Researcher: The target is a DUF5640 domain-containing protein from Flavobacteriales: MRKTENQQIEHFIKSAEIDERFVGIWSGTDHGKFFKGETNSWLVHRKADGTMTVNFKTIHSDDRVTFSEDEGIWCAVGEDYYEFRESDEKADHYTYLFLSKDSIHFIINEELKEEEPYNFIDNRVFLD

The starting binder is an antibody Fv, numbered sequentially along each chain: VH: QITLKESGPTLVKPTQTLTLTCTVSGFSLTKKSVHWIRQPPGKALEWLGVILGSDDEDYNAAFMSRLTITKDNSKNQVVLTMNNMDPVDTATYYCARLPTLLLKNSYWGQGTLVTVSS VL: DIQMTQSPSSLSASVGDRVTITCKASQDIYFILAWYQQKPGKAPKLLIYDADNRATGVPDRFSGSGYGTDFTFTISSLQPEDIATYFCQQRFGGRRTFGQGTKLEIK

Here is the predicted structure of the unmutated complex.
């Protein structure tokens, strides 16, 4: 599934220059809006070498809390943002808009005609 | 240090179910994929399937009706189950880490020969 | 599924010869192809990843090239220890497929 997205992303990731605006540690949440019975939050570290790490926290409908880690590769080209994650070996394509230098709105670039496409905001995390 | 090792029976009878276990170390099954590949004696490699860190699975279409890959993250084990074995299924079975966009190498178990005969 | 057609199926060459093996994909796989060496009784060993990059510890005489559907693997100067079967493998789209292999022998 999503062969075309993987093609596109692996090609761009190999050739893209790093957009330093995205580098840093960012946090976000889906506010429980997009995945049945789950609320997800994350801490993502986008590194200057094009790699990334992600730490997820999931609160389930029965209030169990689970944690997971992932790693991947990211890049941005024009108005497009791409990432590949090791855990599912799939690539995702978003469009993005900086709401400020410290907040980015991402919207999934898919032809899903649901009421609201998957989207989220990453907020920069400051350390000391 | 990444290692993989296959274990299980070396002889099965036709129609029986094969169960092979791949024991891994040096990486987490919650983050990294493991593949199963087989090789009939003197023949080409055949990719059987994969289980991902996300627990998603995918299979070679030729085998998917009788093939299941599962894992136990706490035991560092990936299990191949293949129903209705036939003499043509005689092969060396490998579990492996294959290259990805992030992994610029491969790591293979030593392989285990499974013979299917009556 | 993406089919990988490898040629030749077998090849005899002398020590010092330049050896070329080709692999053709049934659809565009960009650069997403690997080459493996397998000696009898052993698991395959990765030589080339992403069409043209040598894996760690692989001698300079091994190289790869190609993009799209047509890929080439070259041994610039054949050594006695290079007797093996060579396989290409695509990883485009998640499901892997291997070429049928090329058995390389020394004359």
């Amino acid at each position: 599934m999503r062969k075309t997205e993987n093609q596109q992303i692996e090609h761009f990731i190999k050739s893209a220059e790093i957009d330093e605006r995205f580098v840093g540690i960012w946090s976000g949440t889906d506010h429980g809006k997009f995945f049945k019975g789950e609320t997800n939050s994350w801490l993502v570290h986008r590194k200057a070498d094009g790699t990334m790490t992600v730490n997820f926290k999931t609160i389930h409908s029965d209030d169990r809390v689970t944690f997971s880690e992932d790693e991947g590769i990211w890049c941005a080209v024009g108005e497009d943002y791409y990432e590949f994650r090791e855990s599912d070996e799939k690539a995702d394509h978003y469009t993005y808009l900086f709401l400020s230098k410290d907040s980015i709105h991402f919207i999934i670039n898919e032809e899903l005609k649901e009421e609201e496409p998957y989207n989220f905001i990453d907020n920069r995390v400051f350390l000391d | 240090q990444i290692t993989l090792k296959e274990s299980g029976p070396t002889l099965v009878k036709p129609t029986q179910t094969l169960t092979l276990t791949c024991t891994v170390s040096g990486f987490s099954l919650t983050k990294k994929s493991v593949h199963w590949i087989r090789q009939p004696p003197g023949k080409a490699l055949e990719w059987l399937g994969v289980i991902l860190g996300s627990d998603d699975e995918d299979y070679n279409a030729a085998f998917m009706s009788r093939l299941t890959i599962t894992k136990d993250n706490s035991k560092n084990q990936v299990v191949l189950t293949m129903n209705n074995m036939d003499p043509v299924d005689t092969a060396t079975y490998y579990c492996a880490r294959l290259p990805t966009l992030l992994l610029k190498n491969s790591y293979w178990g030593q392989g285990t020969l499974v013979t299917v005969s009556s | 599924d993406i089919q990988m057609t490898q040629s030749p199926s077998s090849l005899s060459a002398s020590v010092g010869d330049r050896v070329t093996i080709t692999c053709k994909a049934s659809q565009d796989i960009y650069f997403i192809l690997a080459w493996y060496q397998q000696k009898p009784g052993k698991a395959p060993k990765l030589l080339i990843y992403d069409a043209d990059n040598r894996a760690t510890g692989v001698p300079d005489r091994f190289s790869g090239s190609g993009y799209g559907t047509d890929f080439t693997f070259t041994i610039s100067s054949l050594q006695p220890e290079d007797i093996a079967t060579y396989f290409c493998q695509q990883r485009f789209g998640g499901r892997r497929t291997f070429g049928q292999g090329t058995k390389l022998e020394i004359k």

What is the site like?

Modeller: It is largely acidic, spanning target strand residues E69 to I73, F84 and E89, the E86 to D88 loop, and the helix around E10. All structures and effects on binding here are computed estimates, not measurements.

Researcher: How does light-chain D52Y change predicted affinity?

Modeller: It falls sharply. This CDR-L2 aspartate has no stable target contact, and the variant cannot be placed reliably, so contacts leave the loss unexplained.

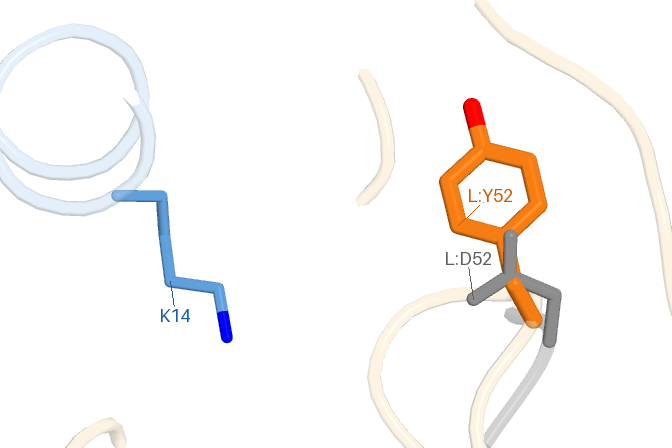
Light-chain D52Y near target K14, with the old side chain gray, the new orange and target residues blue. Only one of the repeated predictions is pictured each time, with dashes for its possible hydrogen bonds; some don't hold up in repeat predictions, and the text doesn't count them.

Researcher: Does heavy-chain K31N+G53L bind more tightly than the baseline?

Modeller: No, it is predicted to bind far less tightly. In the baseline, heavy-chain K31 forms a salt bridge with target E69, and heavy-chain G53 hydrogen-bonds backbone to backbone with target S87. The variant's placement is uncertain, but leucine may crowd that close approach.

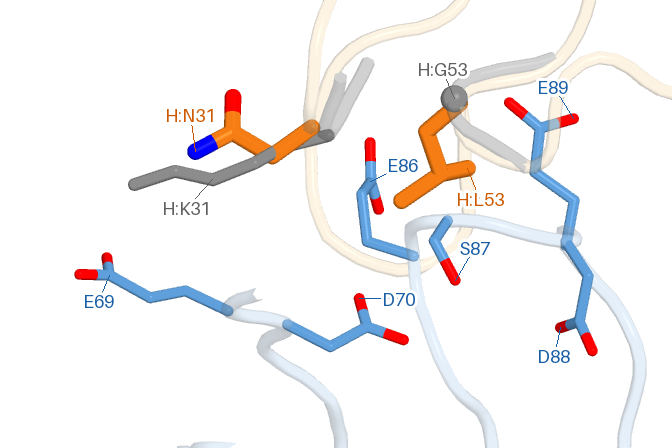
Heavy-chain K31N+G53L laid onto the baseline pose, near target E69 and S87.

Researcher: What does heavy-chain S54N+D55G do to binding?

Modeller: Predicted binding holds steady, so the baseline stays. Asparagine loses one hydrogen bond to target S87 but keeps the backbone pairing, which may matter more. Heavy-chain position 55 makes no lasting contact either way.

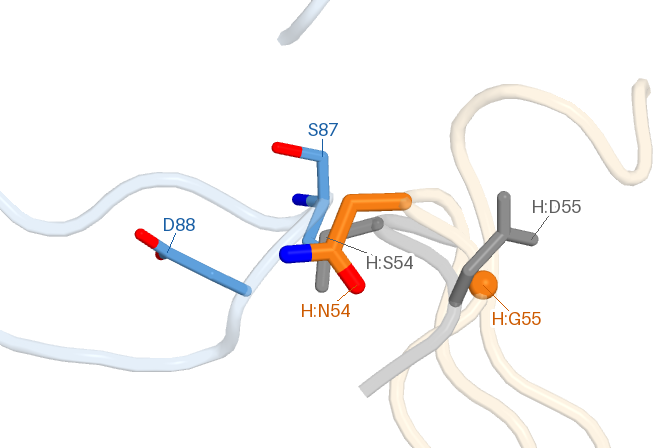
Heavy-chain S54N+D55G beside target S87 and D88.

Researcher: Is heavy-chain R97L+L101I favourable?

Modeller: No, it is predicted to be unfavourable. It removes the arginine's salt bridge to target E86 and reshapes a leucine lying against target E10, I13, I73 and F84. No dependable pose emerges, and either substitution could be responsible.

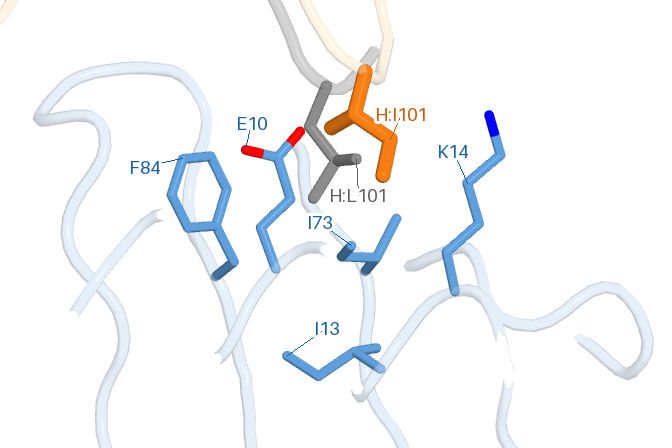
Heavy-chain L101I near target E10, I13, I73 and F84.

Researcher: Describe the effect of light-chain D50Y+G94A.

Modeller: Predicted affinity rises, and this becomes the baseline. Tyrosine rests against target K14, which the aspartate only grazes, while alanine adds a glancing contact with target E89. An aromatic ring suits lysine's hydrocarbon stem, though the gain belongs to the pair.

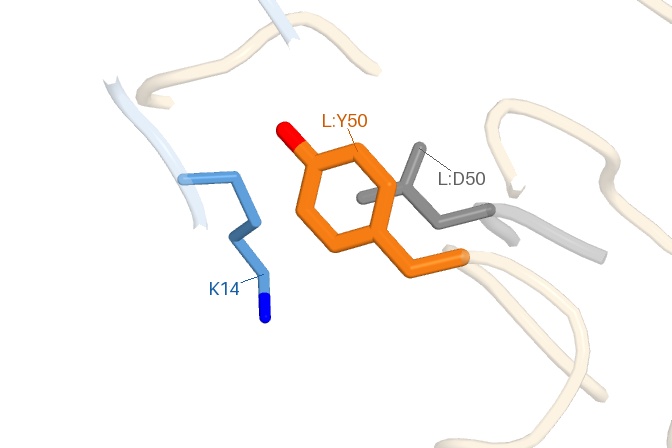
Light-chain D50Y beside target K14.

Researcher: Does heavy-chain L52K+L102V bind more tightly?

Modeller: No, less tightly in the prediction. Lysine keeps contact with target D88 but loses E89, forming no salt bridge with either. Valine trades target E71 and I73 for G72 and F84. Fit may matter more here than complementary charge.

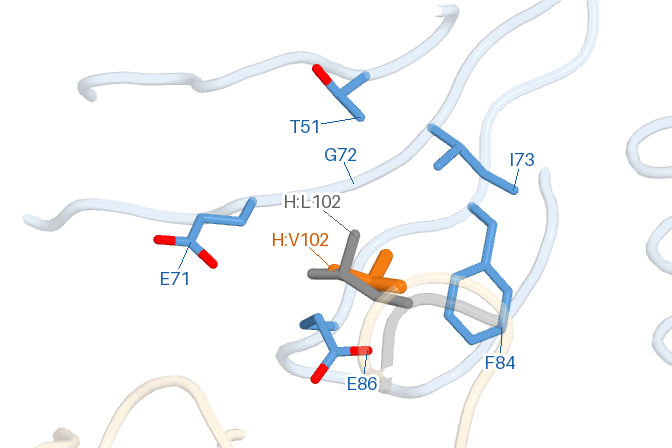
Heavy-chain L102V among target E71, I73, F84 and E86.

Researcher: What does heavy-chain L102Y do?

Modeller: It greatly weakens predicted binding. The leucine nestles against target E71, I73 and E86. Tyrosine yields no trustworthy pose, perhaps because its ring is too large for that space.

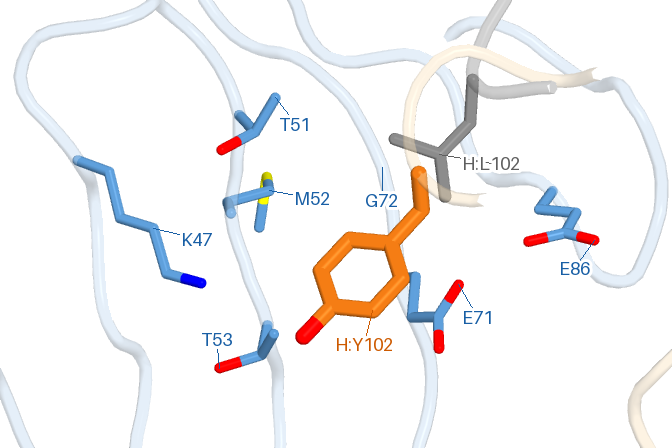
Heavy-chain L102Y near target T51, E71, G72 and E86.

Researcher: Is light-chain Y30N+F92D favourable?

Modeller: Yes, it is predicted to be favourable, and both carry forward. Asparagine replaces tyrosine's packing against target Q7, Q8 and H11 with a hydrogen bond to target E10. Aspartate gives up phenylalanine's contact with target Q7 and sits near the similarly charged target E5. These contacts do not readily explain the gain.

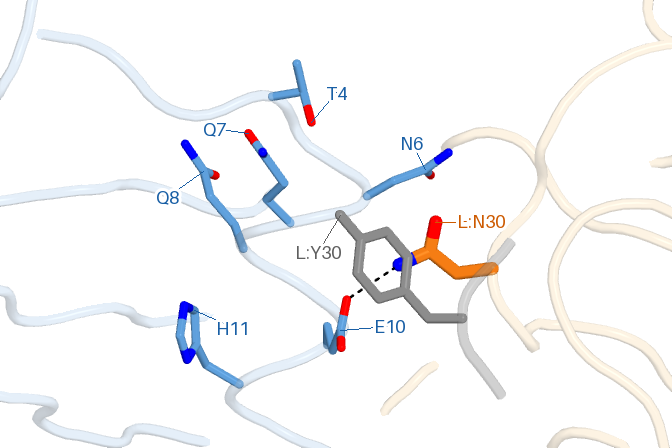
Light-chain Y30N near target Q7, Q8, E10 and H11.

Researcher: How does predicted affinity respond to heavy-chain K31T?

Modeller: It rises, giving a new baseline. Lysine's salt bridges to target E69 and E71 disappear, and a backbone hydrogen bond to target S87 appears. The shorter side chain may let CDR-H1 settle against the target loop.

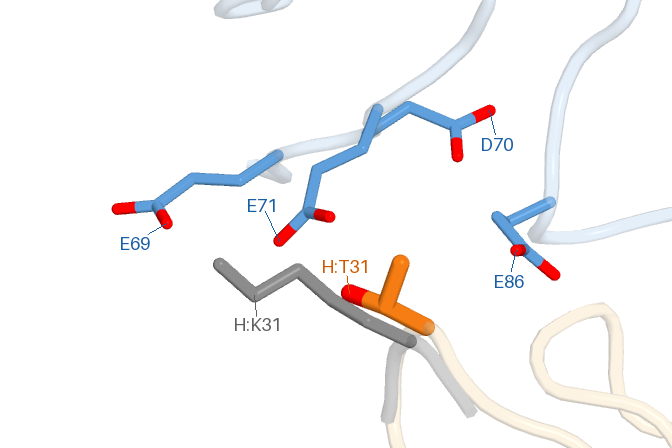
Heavy-chain K31T beside target E69, E71 and E86.

Researcher: Does light-chain F31E bind more tightly?

Modeller: No, it is predicted to bind about as tightly, so phenylalanine stays. Its packing against target E10 and K14 gives way to contacts that include a hydrogen bond to target H11 and a salt bridge to K14, apparently an even trade.

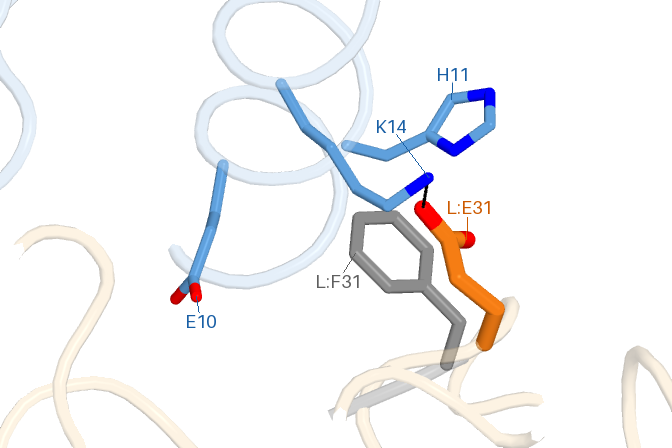
Light-chain F31E beside target E10, H11 and K14.

Researcher: What does heavy-chain L101W + light-chain R96Y do?

Modeller: It weakens modelled binding severely. Tryptophan reaches beyond target F84 to I9, I13 and I73, but tyrosine forfeits the arginine's salt bridge to target E89. The lost charge pair, the added bulk or both could be costly.

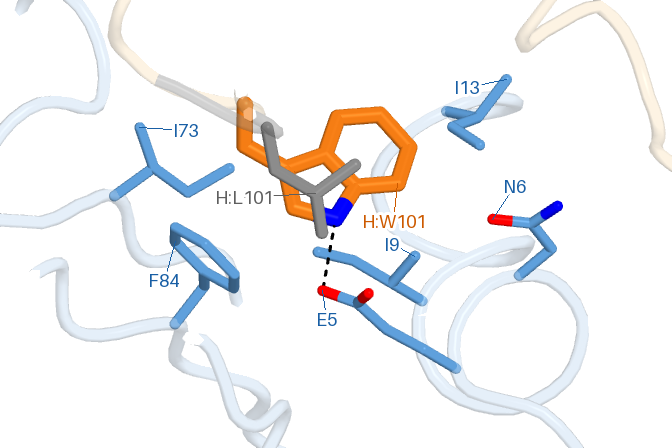
Heavy-chain L101W among target I9, I13, I73 and F84.

Researcher: Is heavy-chain S54H + light-chain N30Y favourable?

Modeller: This round is predicted to be neutral, and the baseline stands. Histidine keeps the backbone pairing with target S87 but loses serine's second hydrogen bond. Tyrosine regains target Q7, Q8 and H11. Both positions may be tolerant, or the effects may cancel.

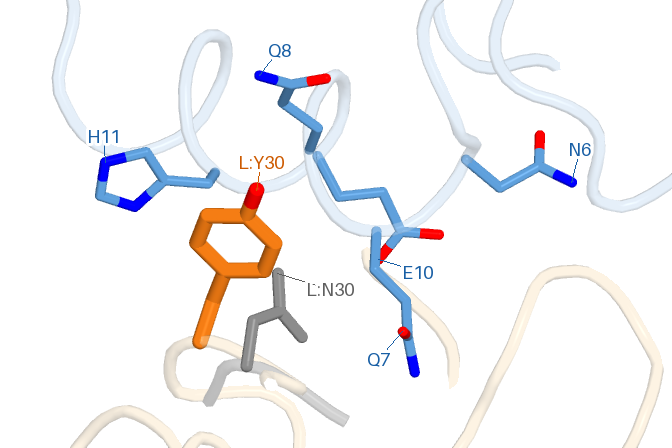
Light-chain N30Y near target Q7, Q8 and H11.

Researcher: Describe the effect of heavy-chain T31I+K32H.

Modeller: Predicted affinity rises, and both join the baseline. Isoleucine keeps the backbone bond to target S87 and adds packing across target E69, D70, E71 and E86. Histidine exchanges a salt bridge with target E71 for a hydrogen bond to target E86. Acidic side chains have carbon stems too, which may explain how isoleucine fits here.

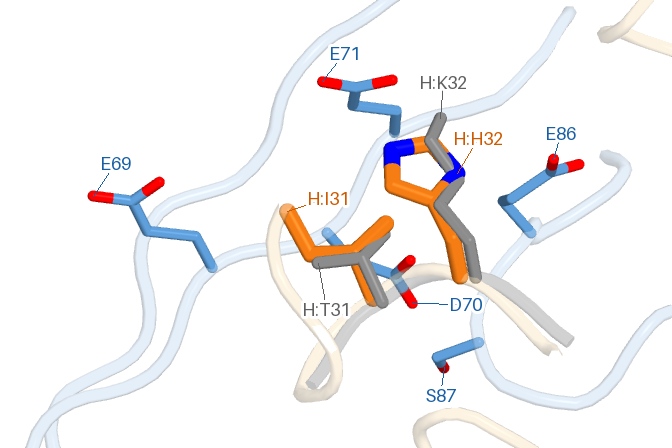
Heavy-chain T31I+K32H beside target E69, D70, E71, E86 and S87.

Researcher: Does heavy-chain I31G + light-chain F31N bind more tightly?

Modeller: No, it is expected to bind less tightly. Glycine retains the bond to target S87 but none of isoleucine's packing, and heavy-chain H32 switches from target E86 to E71. Asparagine loses phenylalanine's contact with target E10. Reduced packing is a plausible cause.

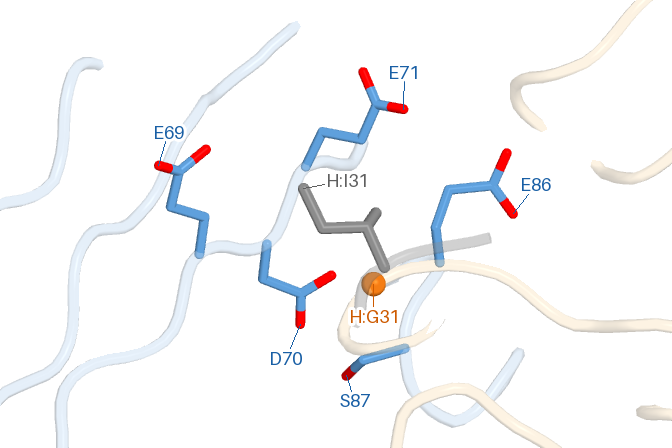
Heavy-chain I31G beside target E69, E71, E86 and S87.

Researcher: What does heavy-chain L101D+L102D do?

Modeller: It weakens predicted binding drastically. Both leucines touch target I73, and neither aspartate does. Heavy-chain D102 also lies close to target E71 and E86, so repulsion probably compounds the loss of hydrophobic contact.

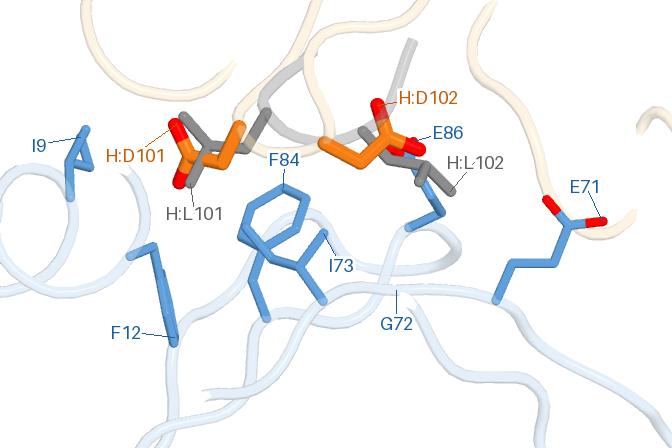
Heavy-chain L101D+L102D among target E71, I73, F84 and E86.

Researcher: Is heavy-chain G53K favourable?

Modeller: No, the prediction is strongly unfavourable. Glycine pairs with the backbone of target S87, whereas the lysine variant has no reliable placement. Together with the earlier leucine round, this suggests there is no room for a large side chain, even a positive one.

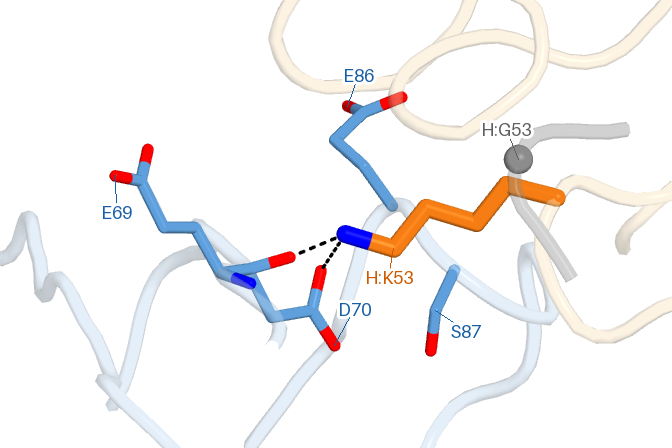
Heavy-chain G53K near target E69, D70, E86 and S87.

Researcher: How does heavy-chain I31H+L101T change predicted affinity?

Modeller: It falls steeply. Histidine engages only target E69, losing the broad packing and the bond to target S87. Threonine hydrogen-bonds to target E10 but leaves target F84. The new polar contacts seem poor compensation.

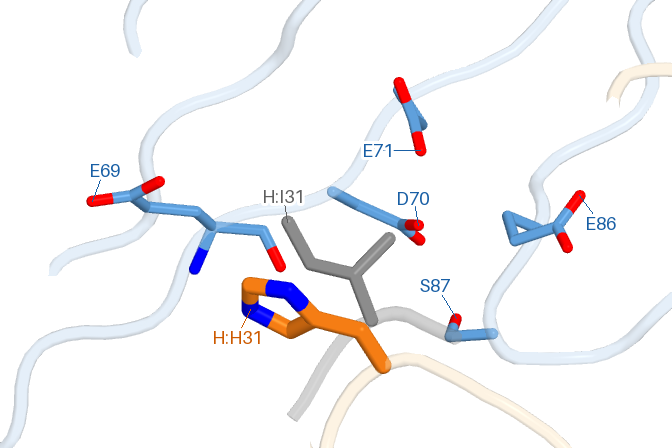
Heavy-chain I31H beside target E69, E71, E86 and S87.

Researcher: Which design ranks highest overall?

Modeller: The one carrying heavy-chain K31I+K32H and light-chain Y30N+D50Y+F92D+G94A. Its interface is confidently modelled, and it is predicted to bind far better than the start: VH: QITLKESGPTLVKPTQTLTLTCTVSGFSLTIHSVHWIRQPPGKALEWLGVILGSDDEDYNAAFMSRLTITKDNSKNQVVLTMNNMDPVDTATYYCARLPTLLLKNSYWGQGTLVTVSS VL: DIQMTQSPSSLSASVGDRVTITCKASQDINFILAWYQQKPGKAPKLLIYYADNRATGVPDRFSGSGYGTDFTFTISSLQPEDIATYFCQQRDGARRTFGQGTKLEIK

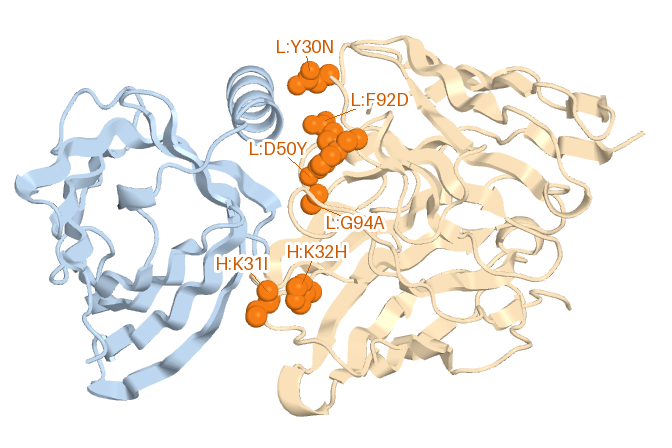
The final complex, with the target pale blue, the binder pale orange and side chains that differ from the start as orange spheres.

Researcher: What does this target want from a binder?

Modeller: The predictions favour backbone hydrogen bonds to target S87 from heavy-chain positions 31, 53 and 54, with glycine at 53 and some latitude at 54. They favour heavy-chain I31 lying across the acidic strand, paired with H32 bonding to target E86. They also favour leucines at heavy-chain 52, against target D88 and E89, and at 101 and 102, covering target I73 and F84. Light-chain R91 and R96 supply positive charge at target E89, while the light-chain contacts with the helix appear more adaptable.

The predictions disfavour bulk at heavy-chain 53 or 102, acidic residues replacing the CDR-H3 leucines, and tyrosine at light-chain 52. Many of these preferences rest on paired substitutions, but together they suggest that on this acidic surface a close fit counts for more than added lysines.